# Antibody Fv design against UPF0297 protein JR334_04870

The starting design is an antibody Fv: VH: QVQLVQSGAEVKKPGASVKVSCKAFGYTFTDHNIHWVRQAPGQGLEWVGWIFPESGETRYAQKFQGRVTMTRDTSISTAYMELSRLRSDDTAVYYCARSDLAHGLAFDSWGQGTMVTVSS VL: DIQMTQSPSSVSASVGDRVTIACQASQYVAFFLNWYQQRPGKAPQLLIYAASNLYSGVPSRFSGSGSGTDFTLTINSLQPEDFATYYCQQDLFSPFTFGGGTKLEIK

Its target is UPF0297 protein JR334_04870: MPEEFESTMQFSSEELQEEKVREVIKQVFEALEEKGYSPANQLVGYLLSGDPAYITSYNNARTIISTLERDEIVKVLLNSYLRTKTASE

Here is the predicted structure of the unmutated complex.
């Protein structure tokens, strides 16, 4: 039954996509950090402009972040910040 | 220790093309974008575009779209800028510059500049 | 394109003076603002990145401030080597435009 199936799933489709986005962001952040860059500033520049020049190619970070839409990334970040609403269970 | 060394001055006639080179030393050439910036005599700085040496990807200021081509040869750590259909108002010093992601997209190393003179 | 407006276009000052240079972006650029110094006949050199961060090797008498659209470069206690032209640049949205420059001259 659709309603029962949805209510008993451990990972909704939204949660699975959020985790995919989170893993990409983590990898990009770590690549920037490992190179000694300022990960938050570089990611802000990328998110605001869409210019890939902000993201290192180290560990394929420039390529893997381009697999996501920027609005998708922003939505996941907002949801993670406000997670206290969803994680209060 | 980072150094960008550019090709020598060029004198061209209107309608010709020019290709300026920029050889990189002291860092991993493929890790950083190379930007091109020009400065007409007695005037300010104008961004032309960037190339990412690893992939060859480019972005150009709209003003130069269709007349500029940026390329590179990673085997000799050299970037190139070619500007076609030259006009007298293309007379300028052309700089290459490296952006280092530790400093946003700020240009932390510059070539010495290449004077391009377009005159009939 | 984002227009970057510097003021003043030139300033005369003496060694030991404090000078401020303003830069205004035609639209919001957050902290994505750089300052360069260009001595006559030389390539520009980076002074300040991300509005307020001093580049390695730049003397502490240089400082930057501001965010959004309004930015300031301050030089405390001018030295003879500081007489040059100063440019701001936004690096958020291509084309990465420069201000018109401020020529700092000895009085």
């Amino acid at each position: 039954m659709p309603e029962e199936f949805e209510s008993t799933m451990q990972f909704s489709s939204e949660e699975l996509q959020e985790e995919k986005v989170r893993e990409v962001i983590k990898q990009v952040f770590e690549a920037l950090e490992e190179k000694g860059y300022s990960p938050a500033n570089q990611l802000v520049g990328y998110l605001l402009s869409g210019d890939p020049a902000y993201i290192t190619s180290y560990n394929n970070a420039r390529t893997i972040i381009s697999t996501l839409e920027r609005d998708e990334i922003v939505k996941v970040l907002l949801n993670s910040y406000l997670r206290t609403k969803t994680a209060s269970e | 220790q980072v150094q960008l060394v550019q090709s020598g001055a060029e004198v061209k006639k209107p309608g010709a093309s020019v290709k300026v080179s920029c050889k990189a030393f002291g860092y991993t050439f493929t890790d950083h974008n190379i930007h091109w910036v020009r400065q007409a005599p007695g005037q300010g700085l104008e961004w032309v575009g960037w190339i990412f040496p690893e992939s060859g990807e480019t972005r150009y200021a709209q003003k130069f779209q269709g007349r500029v081509t940026m390329t590179r040869d990673t085997s000799i750590s050299t970037a190139y800028m070619e500007l076609s259909r030259l006009r007298s108002d293309d007379t300028a010093v052309y700089y290459c510059a490296r952006s280092d992601l530790a400093h946003g997209l700020a240009f932390d190393s510059w070539g010495q500049g290449t004077m391009v003179t377009v005159s009939s | 394109d984002i227009q970057m407006t510097q003021s003043p276009s030139s300033v005369s000052a003496s060694v030991g003076d404090r000078v401020t240079i303003a830069c205004q972006a035609s639209q919001y650029v957050a902290f994505f603002l750089n300052w360069y110094q260009q001595r006559p006949g030389k390539a520009p050199q980076l002074l300040i990145y991300a509005a307020s961060n001093l580049y390695s090797g730049v003397p502490s008498r240089f400082s930057g401030s501001g965010s959004g659209t309004d930015f300031t470069l301050t030089i405390n206690s001018l030295q003879p080597e500081d007489f040059a032209t100063y440019y701001c640049q936004q690096d958020l949205f291509s084309p990465f435009t420069f201000g018109g420059g401020t020529k700092l001259e000895i009085k």

The Fv sits across target helices and adjoining loops. Heavy-chain CDR-H3 covers target Tyr37 and Ala53 through Thr56, CDR-H2 reaches target Pro52 and Arg62, and the light chain lines the target helix from Asn41 to Ser49. Both chains meet target Tyr54. Numbering is sequential along each chain.

All structures and outcomes here are model predictions, untested by experiment. Each mutant is built on and compared with the best design so far, and mutations carry forward only where stated.

1. Heavy-chain Asn33Phe + Phe52Leu replaces an asparagine that touches target Ala53 and hydrogen-bonds to Arg62, and a ring lying against target Ser57 and Arg62. Predicted affinity is about unchanged. Phe33 keeps the Ala53 contact without the hydrogen bond, and Leu52 only grazes Arg62, suggesting that the lost contacts are dispensable or compensated.

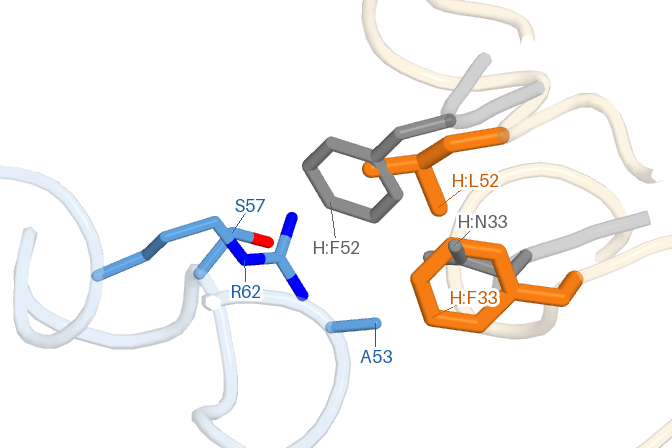
Heavy-chain Asn33Phe + Phe52Leu, with old side chains gray, new ones orange, and target Ala53, Ser57 and Arg62 blue. In every panel, a dashed line is a polar contact in that particular model; the text follows the consensus of the predictions, so the two can differ.

2. Heavy-chain Leu101Ile reshapes a CDR-H3 side chain nestled among target Tyr37, Tyr54, Ile55 and Thr56. Predicted affinity falls. Isoleucine keeps these neighbours and adds a backbone hydrogen bond to target Gln42, so the contacts do not explain the drop; branching nearer the backbone may fit less well.

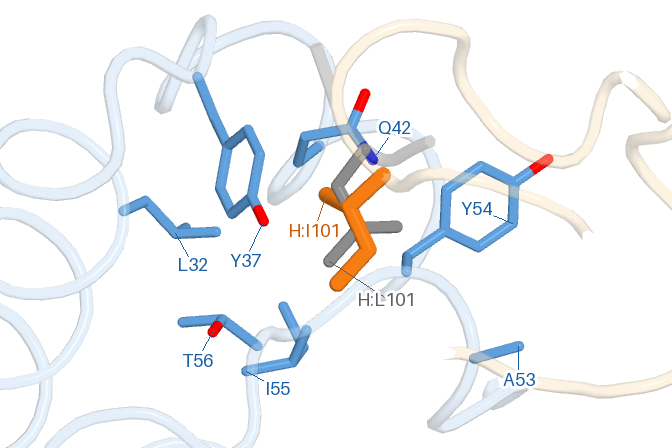
Heavy-chain Leu101Ile among target Tyr37, Gln42, Tyr54, Ile55 and Thr56.

3. Heavy-chain Ser55Asp + Asp100Asn changes a CDR-H2 serine with no lasting target contact and a CDR-H3 aspartate that brushes target Tyr37. The pair is expected to enhance affinity and carries forward. Contacts stay the same, leaving the gain unexplained, though moving a negative charge could act indirectly.

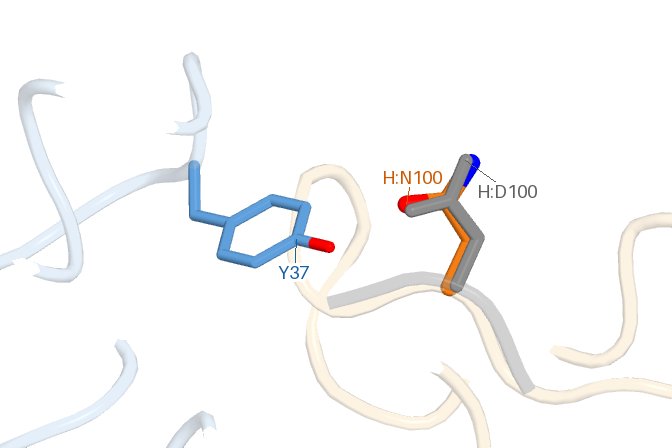
Heavy-chain Asp100Asn beside target Tyr37.

4. Heavy-chain Asp31Tyr + light-chain Leu92Met alters a salt-bridge partner of target Lys35 and a leucine resting on target Leu48. By the model, this mutant is far less likely to bind. It cannot be placed reliably on the target; losing the salt bridge or the leucine's fit could be responsible.

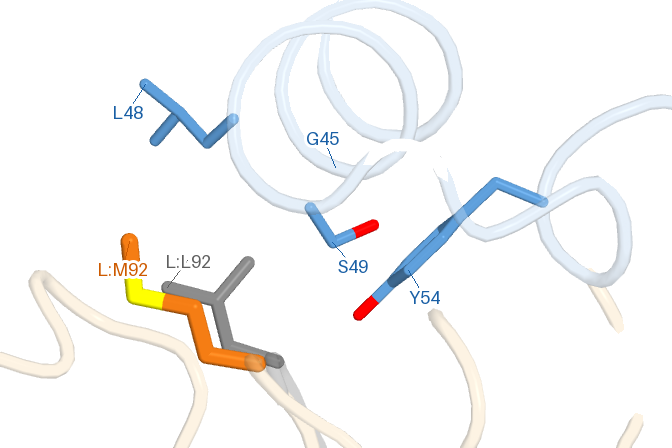
Light-chain Leu92Met with target Gly45, Leu48, Ser49 and Tyr54.

5. Heavy-chain Leu105Lys puts a charge where CDR-H3 covers target Ala53 and Tyr54. The mutation is predicted to diminish binding. Lysine keeps both contacts and forms a salt bridge with target Asp51, while heavy-chain Asn33 and Trp50 lose some packing. Partly burying the charge may cost more than the bridge returns.

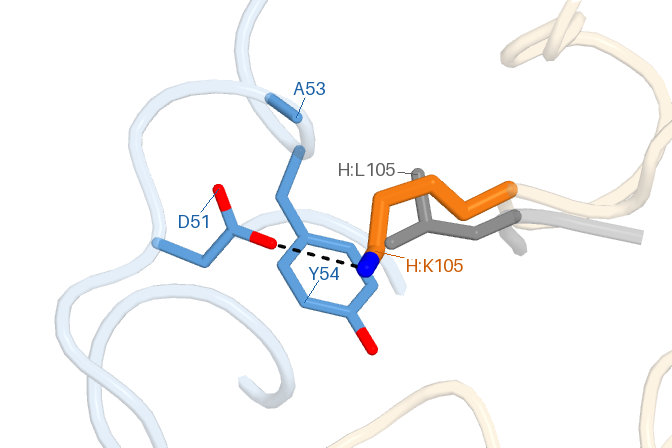
Heavy-chain Leu105Lys with target Asp51, Ala53 and Tyr54.

6. Heavy-chain Leu105Phe swaps the same leucine, over target Ala53 and Tyr54, for a ring. Predicted affinity holds roughly steady. Both contacts persist, and light-chain Leu92 gains a backbone hydrogen bond to target Tyr54, while heavy-chain Asn33 and Trp50 lose contacts. The site seems to tolerate extra nonpolar bulk.

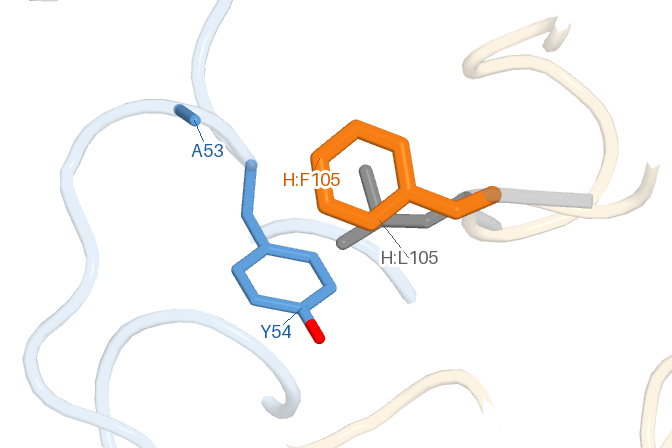
Heavy-chain Leu105Phe beside target Ala53 and Tyr54.

7. Heavy-chain Leu101Asp substitutes an acid for the leucine among target Tyr37, Tyr54, Ile55 and Thr56. Predicted affinity falls sharply. Aspartate makes hydrogen bonds with target Tyr37, Gln42 and Thr56 but loses Tyr54 and Ile55. Those bonds probably cannot repay placing a charge in a largely hydrophobic patch.

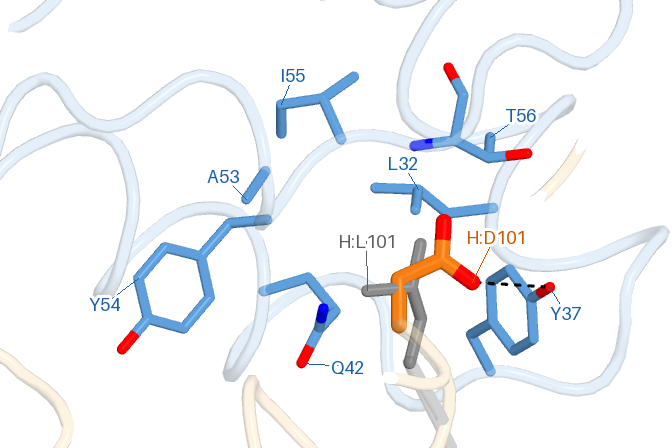
Heavy-chain Leu101Asp among target Tyr37, Gln42, Tyr54, Ile55 and Thr56.

8. Heavy-chain Asp31Trp + light-chain Phe93Trp enlarges the acid paired with target Lys35 and the CDR-L3 ring on target Ser49. This is expected to reduce affinity greatly. Trp31 lies against Lys35 without a salt bridge, and Trp93 extends to target Leu48 as well. Lost charge pairing or excess bulk may be the cause.

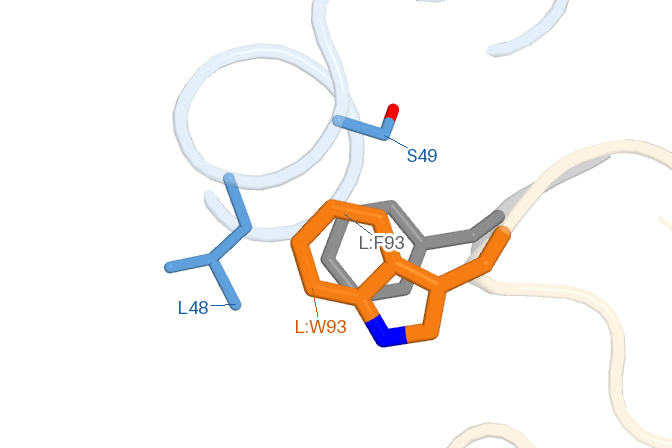
Light-chain Phe93Trp with target Leu48 and Ser49.

9. Light-chain Phe93Glu exchanges the ring on target Ser49 for a flexible acid. The modelled interface deteriorates. Glutamate scarcely reaches Ser49, suggesting that the ring supplies useful packing against this helix.

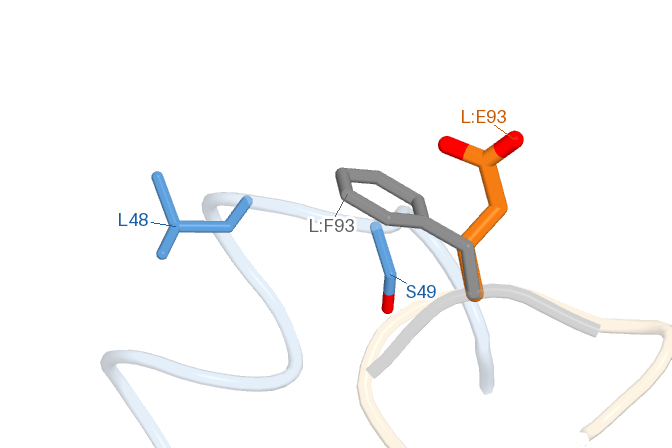
Light-chain Phe93Glu with target Leu48 and Ser49.

10. Heavy-chain Gly104Asp + light-chain Asp91Asn changes residues whose backbones hydrogen-bond to target Gln42 and Tyr54, respectively. Predicted affinity falls. Asn91 keeps its bond, but Asp104 bonds to target Asn41 instead, and heavy-chain Asn33 loses target Ala53 and Arg62. The loops may settle less favorably, though neither mutation is tried alone.

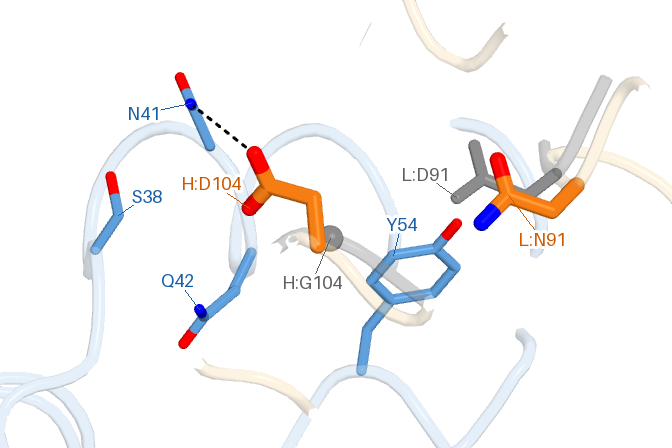
Heavy-chain Gly104Asp + light-chain Asp91Asn with target Ser38, Asn41, Gln42 and Tyr54.

11. Heavy-chain Gly104Thr adds a small side chain where the backbone bonds to target Gln42. Predicted affinity rises, and the mutation is kept. That bond survives, and heavy-chain Leu101 gains a backbone-to-backbone hydrogen bond with target Ser38, although heavy-chain Glu54 loses its bond to target Ser57. Threonine may steady CDR-H3 in a useful shape.

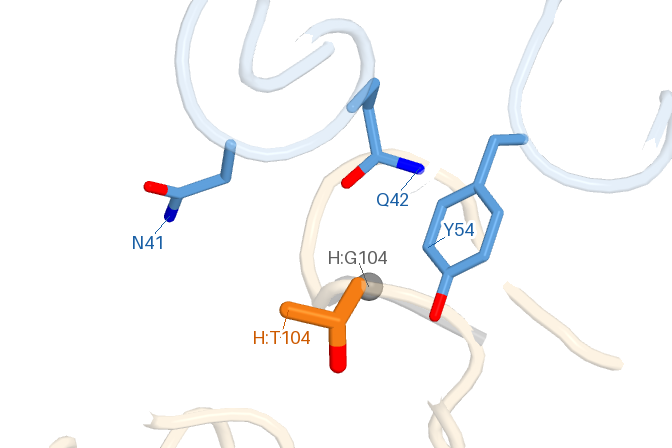
Heavy-chain Gly104Thr with target Asn41, Gln42 and Tyr54.

12. Heavy-chain Trp50Glu + Ala102Leu comes with light-chain Asp91Glu + Phe93Tyr. In that order, the old residues touch target Pro52 and Ala53, lean on Tyr37, bond through the backbone to Tyr54, and cover Ser49. The set is predicted to boost binding and becomes the best design so far. Glu91 adds a side-chain hydrogen bond to Tyr54, while Leu102 and Tyr93 keep their partners. Heavy-chain Phe52 takes over target Pro52 and Ala53, and heavy-chain Glu54 forms a salt bridge with target Arg62 as heavy-chain Asn33 lets go. Together these gains may outweigh repulsion between Glu50 and target Asp51, but no single mutation can be credited.

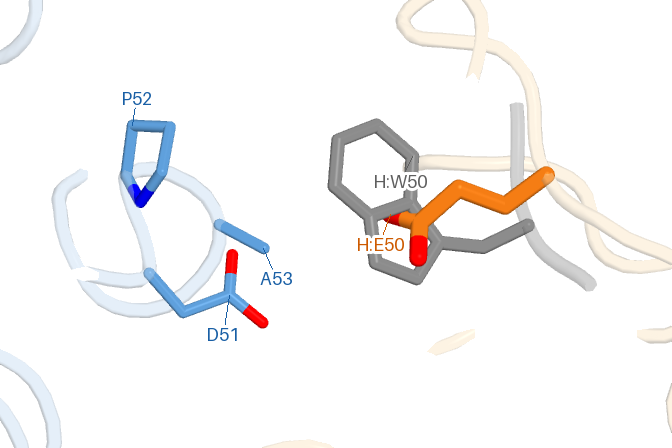
Heavy-chain Trp50Glu with target Asp51, Pro52 and Ala53.

13. Heavy-chain Asp31Ser + Phe52Asp replaces the partner of target Lys35 and the ring on target Pro52, Ala53 and Arg62, while light-chain Phe31Thr + Tyr93Asn replaces rings on target Asn41, Val44 and Ser49. Predicted affinity falls steeply. No dependable bound arrangement emerges, plausibly because aromatic packing and a salt bridge disappear together.

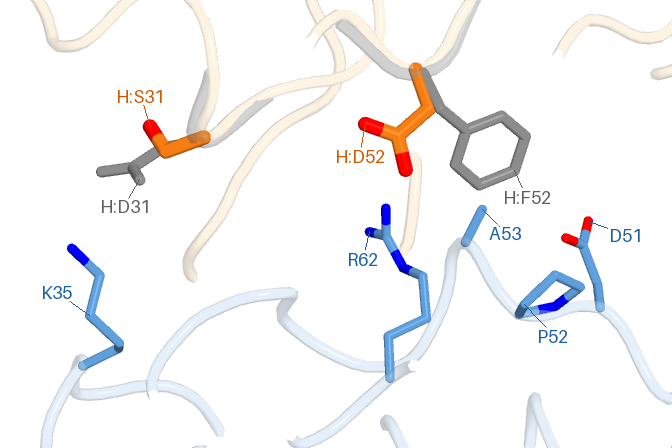
Heavy-chain Asp31Ser + Phe52Asp laid onto the earlier design's pose, with target Lys35, Pro52, Ala53 and Arg62.

14. Heavy-chain Glu54Ser + Leu105Phe alters contacts with target Ser57, Arg62, Ala53 and Tyr54, while light-chain Phe31His + Phe32Leu changes rings spanning target Asn41, Val44, Gly45 and Tyr54. The model finds binding much less likely and leaves the position uncertain. Since Leu105Phe alone is tolerated in an earlier design, the lost Arg62 salt bridge or altered light-chain rings are likelier causes.

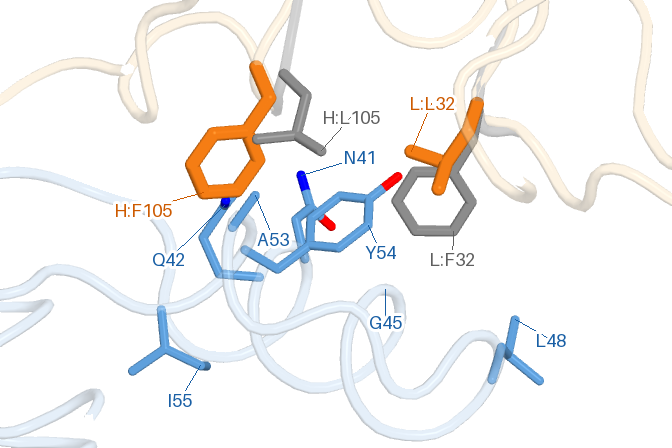
Heavy-chain Leu105Phe + light-chain Phe32Leu laid onto the earlier design's pose, with target Gly45, Leu48, Ala53 and Tyr54.

15. Light-chain Phe31Tyr + Glu91Leu changes the ring on target Asn41 and Val44 and the glutamate bonded to target Tyr54. The modelled interface deteriorates badly. Tyr31 adds a hydrogen bond to Asn41, but Leu91 retains only the backbone bond to Tyr54, and heavy-chain CDR-H3 loses contacts with target Gln42 and Tyr54. The glutamate may help organize this junction, though its effect is not isolated.

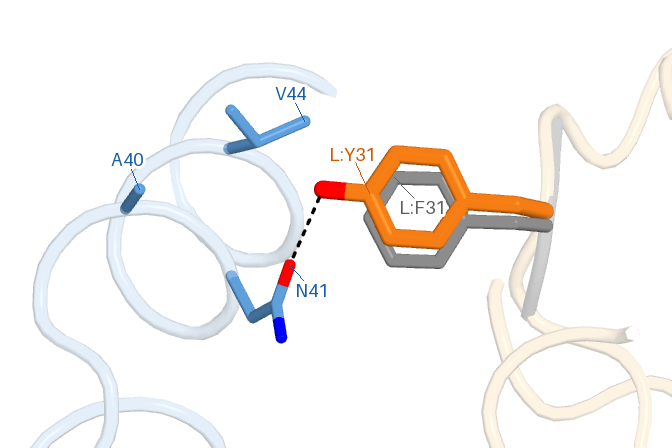
Light-chain Phe31Tyr with target Ala40, Asn41 and Val44.

16. Heavy-chain Phe52Glu + Leu105Arg puts charges in place of side chains covering target Pro52, Ala53, Tyr54 and Arg62. The pair is predicted to diminish binding severely. Glu52 pairs with Arg62 and Arg105 with target Asp51, but their positions lose the packing on Pro52 and Ala53, and heavy-chain Glu54 loses its salt bridge. Ion pairs appear to be poor substitutes for nonpolar cover here.

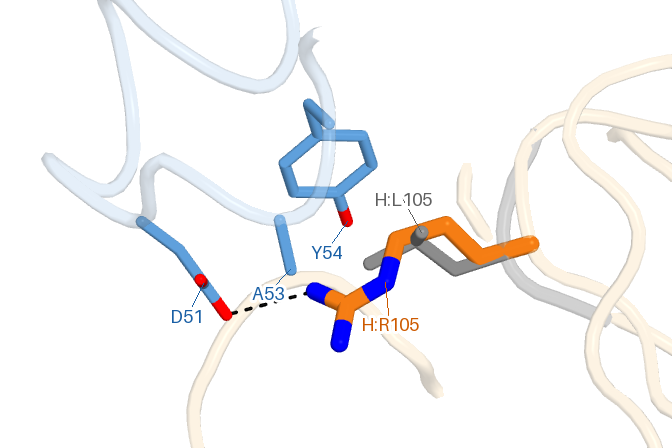
Heavy-chain Leu105Arg with target Asp51, Ala53 and Tyr54.

17. Heavy-chain Asn100Phe + Thr104Asn changes residues that graze target Tyr37 and bond to Gln42, while light-chain Glu91Ser + Leu92Ser shortens those meeting target Tyr54, Leu48 and Ser49. This is expected to reduce affinity greatly. The model finds no convincing placement, so the cause is unclear; weakened support around Tyr54 is one possibility.

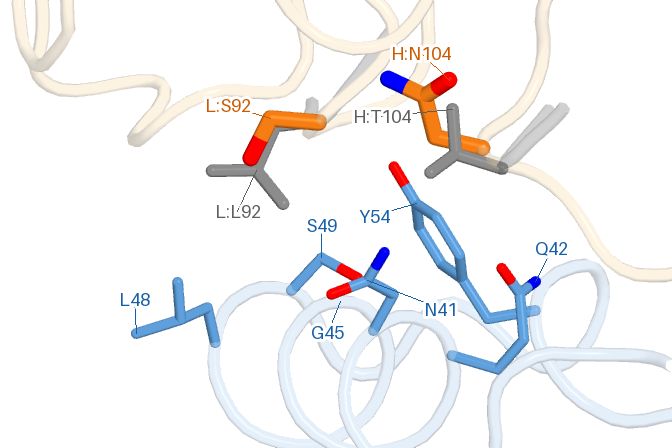
Heavy-chain Thr104Asn + light-chain Leu92Ser laid onto the earlier design's pose, with target Gln42, Leu48, Ser49 and Tyr54.

The best design overall is mutant 12, with a confidently modelled interface and predicted affinity far above the start. It carries heavy-chain Trp50Glu + Ser55Asp + Asp100Asn + Ala102Leu + Gly104Thr and light-chain Asp91Glu + Phe93Tyr.

Final sequence: VH: QVQLVQSGAEVKKPGASVKVSCKAFGYTFTDHNIHWVRQAPGQGLEWVGEIFPEDGETRYAQKFQGRVTMTRDTSISTAYMELSRLRSDDTAVYYCARSNLLHTLAFDSWGQGTMVTVSS VL: DIQMTQSPSSVSASVGDRVTIACQASQYVAFFLNWYQQRPGKAPQLLIYAASNLYSGVPSRFSGSGSGTDFTLTINSLQPEDFATYYCQQELYSPFTFGGGTKLEIK

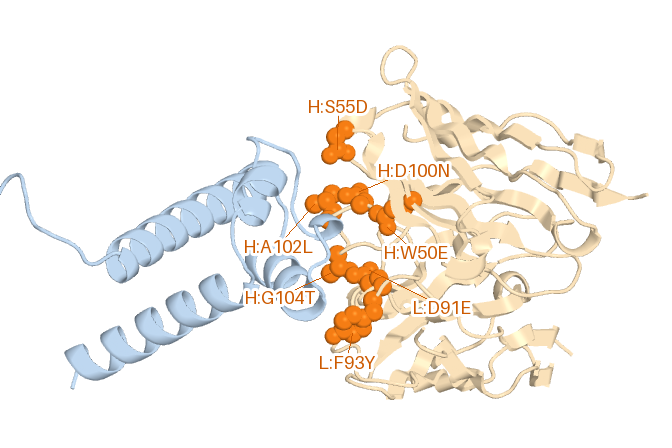
The final complex, with the target pale blue, the binder pale orange, and side chains that differ from the start as orange spheres.

Against this target, the predictions favor a nonpolar core around target Tyr37, Ala53 and Tyr54: leucine at heavy-chain 101 and leucine or phenylalanine at 105, supported by threonine at 104. Mostly on the evidence of combined mutations, they also favor rings at heavy-chain 52 and light-chain 31, 32 and 93, leucine at light-chain 92, and glutamate at light-chain 91 to bond with target Tyr54. At the edges, heavy-chain Asp31 and Glu54 complement target Lys35 and Arg62. The predictions disfavor isoleucine at heavy-chain 101 and charges in place of packing at heavy-chain 101 and 105 or light-chain 93, even where a new hydrogen bond or salt bridge forms.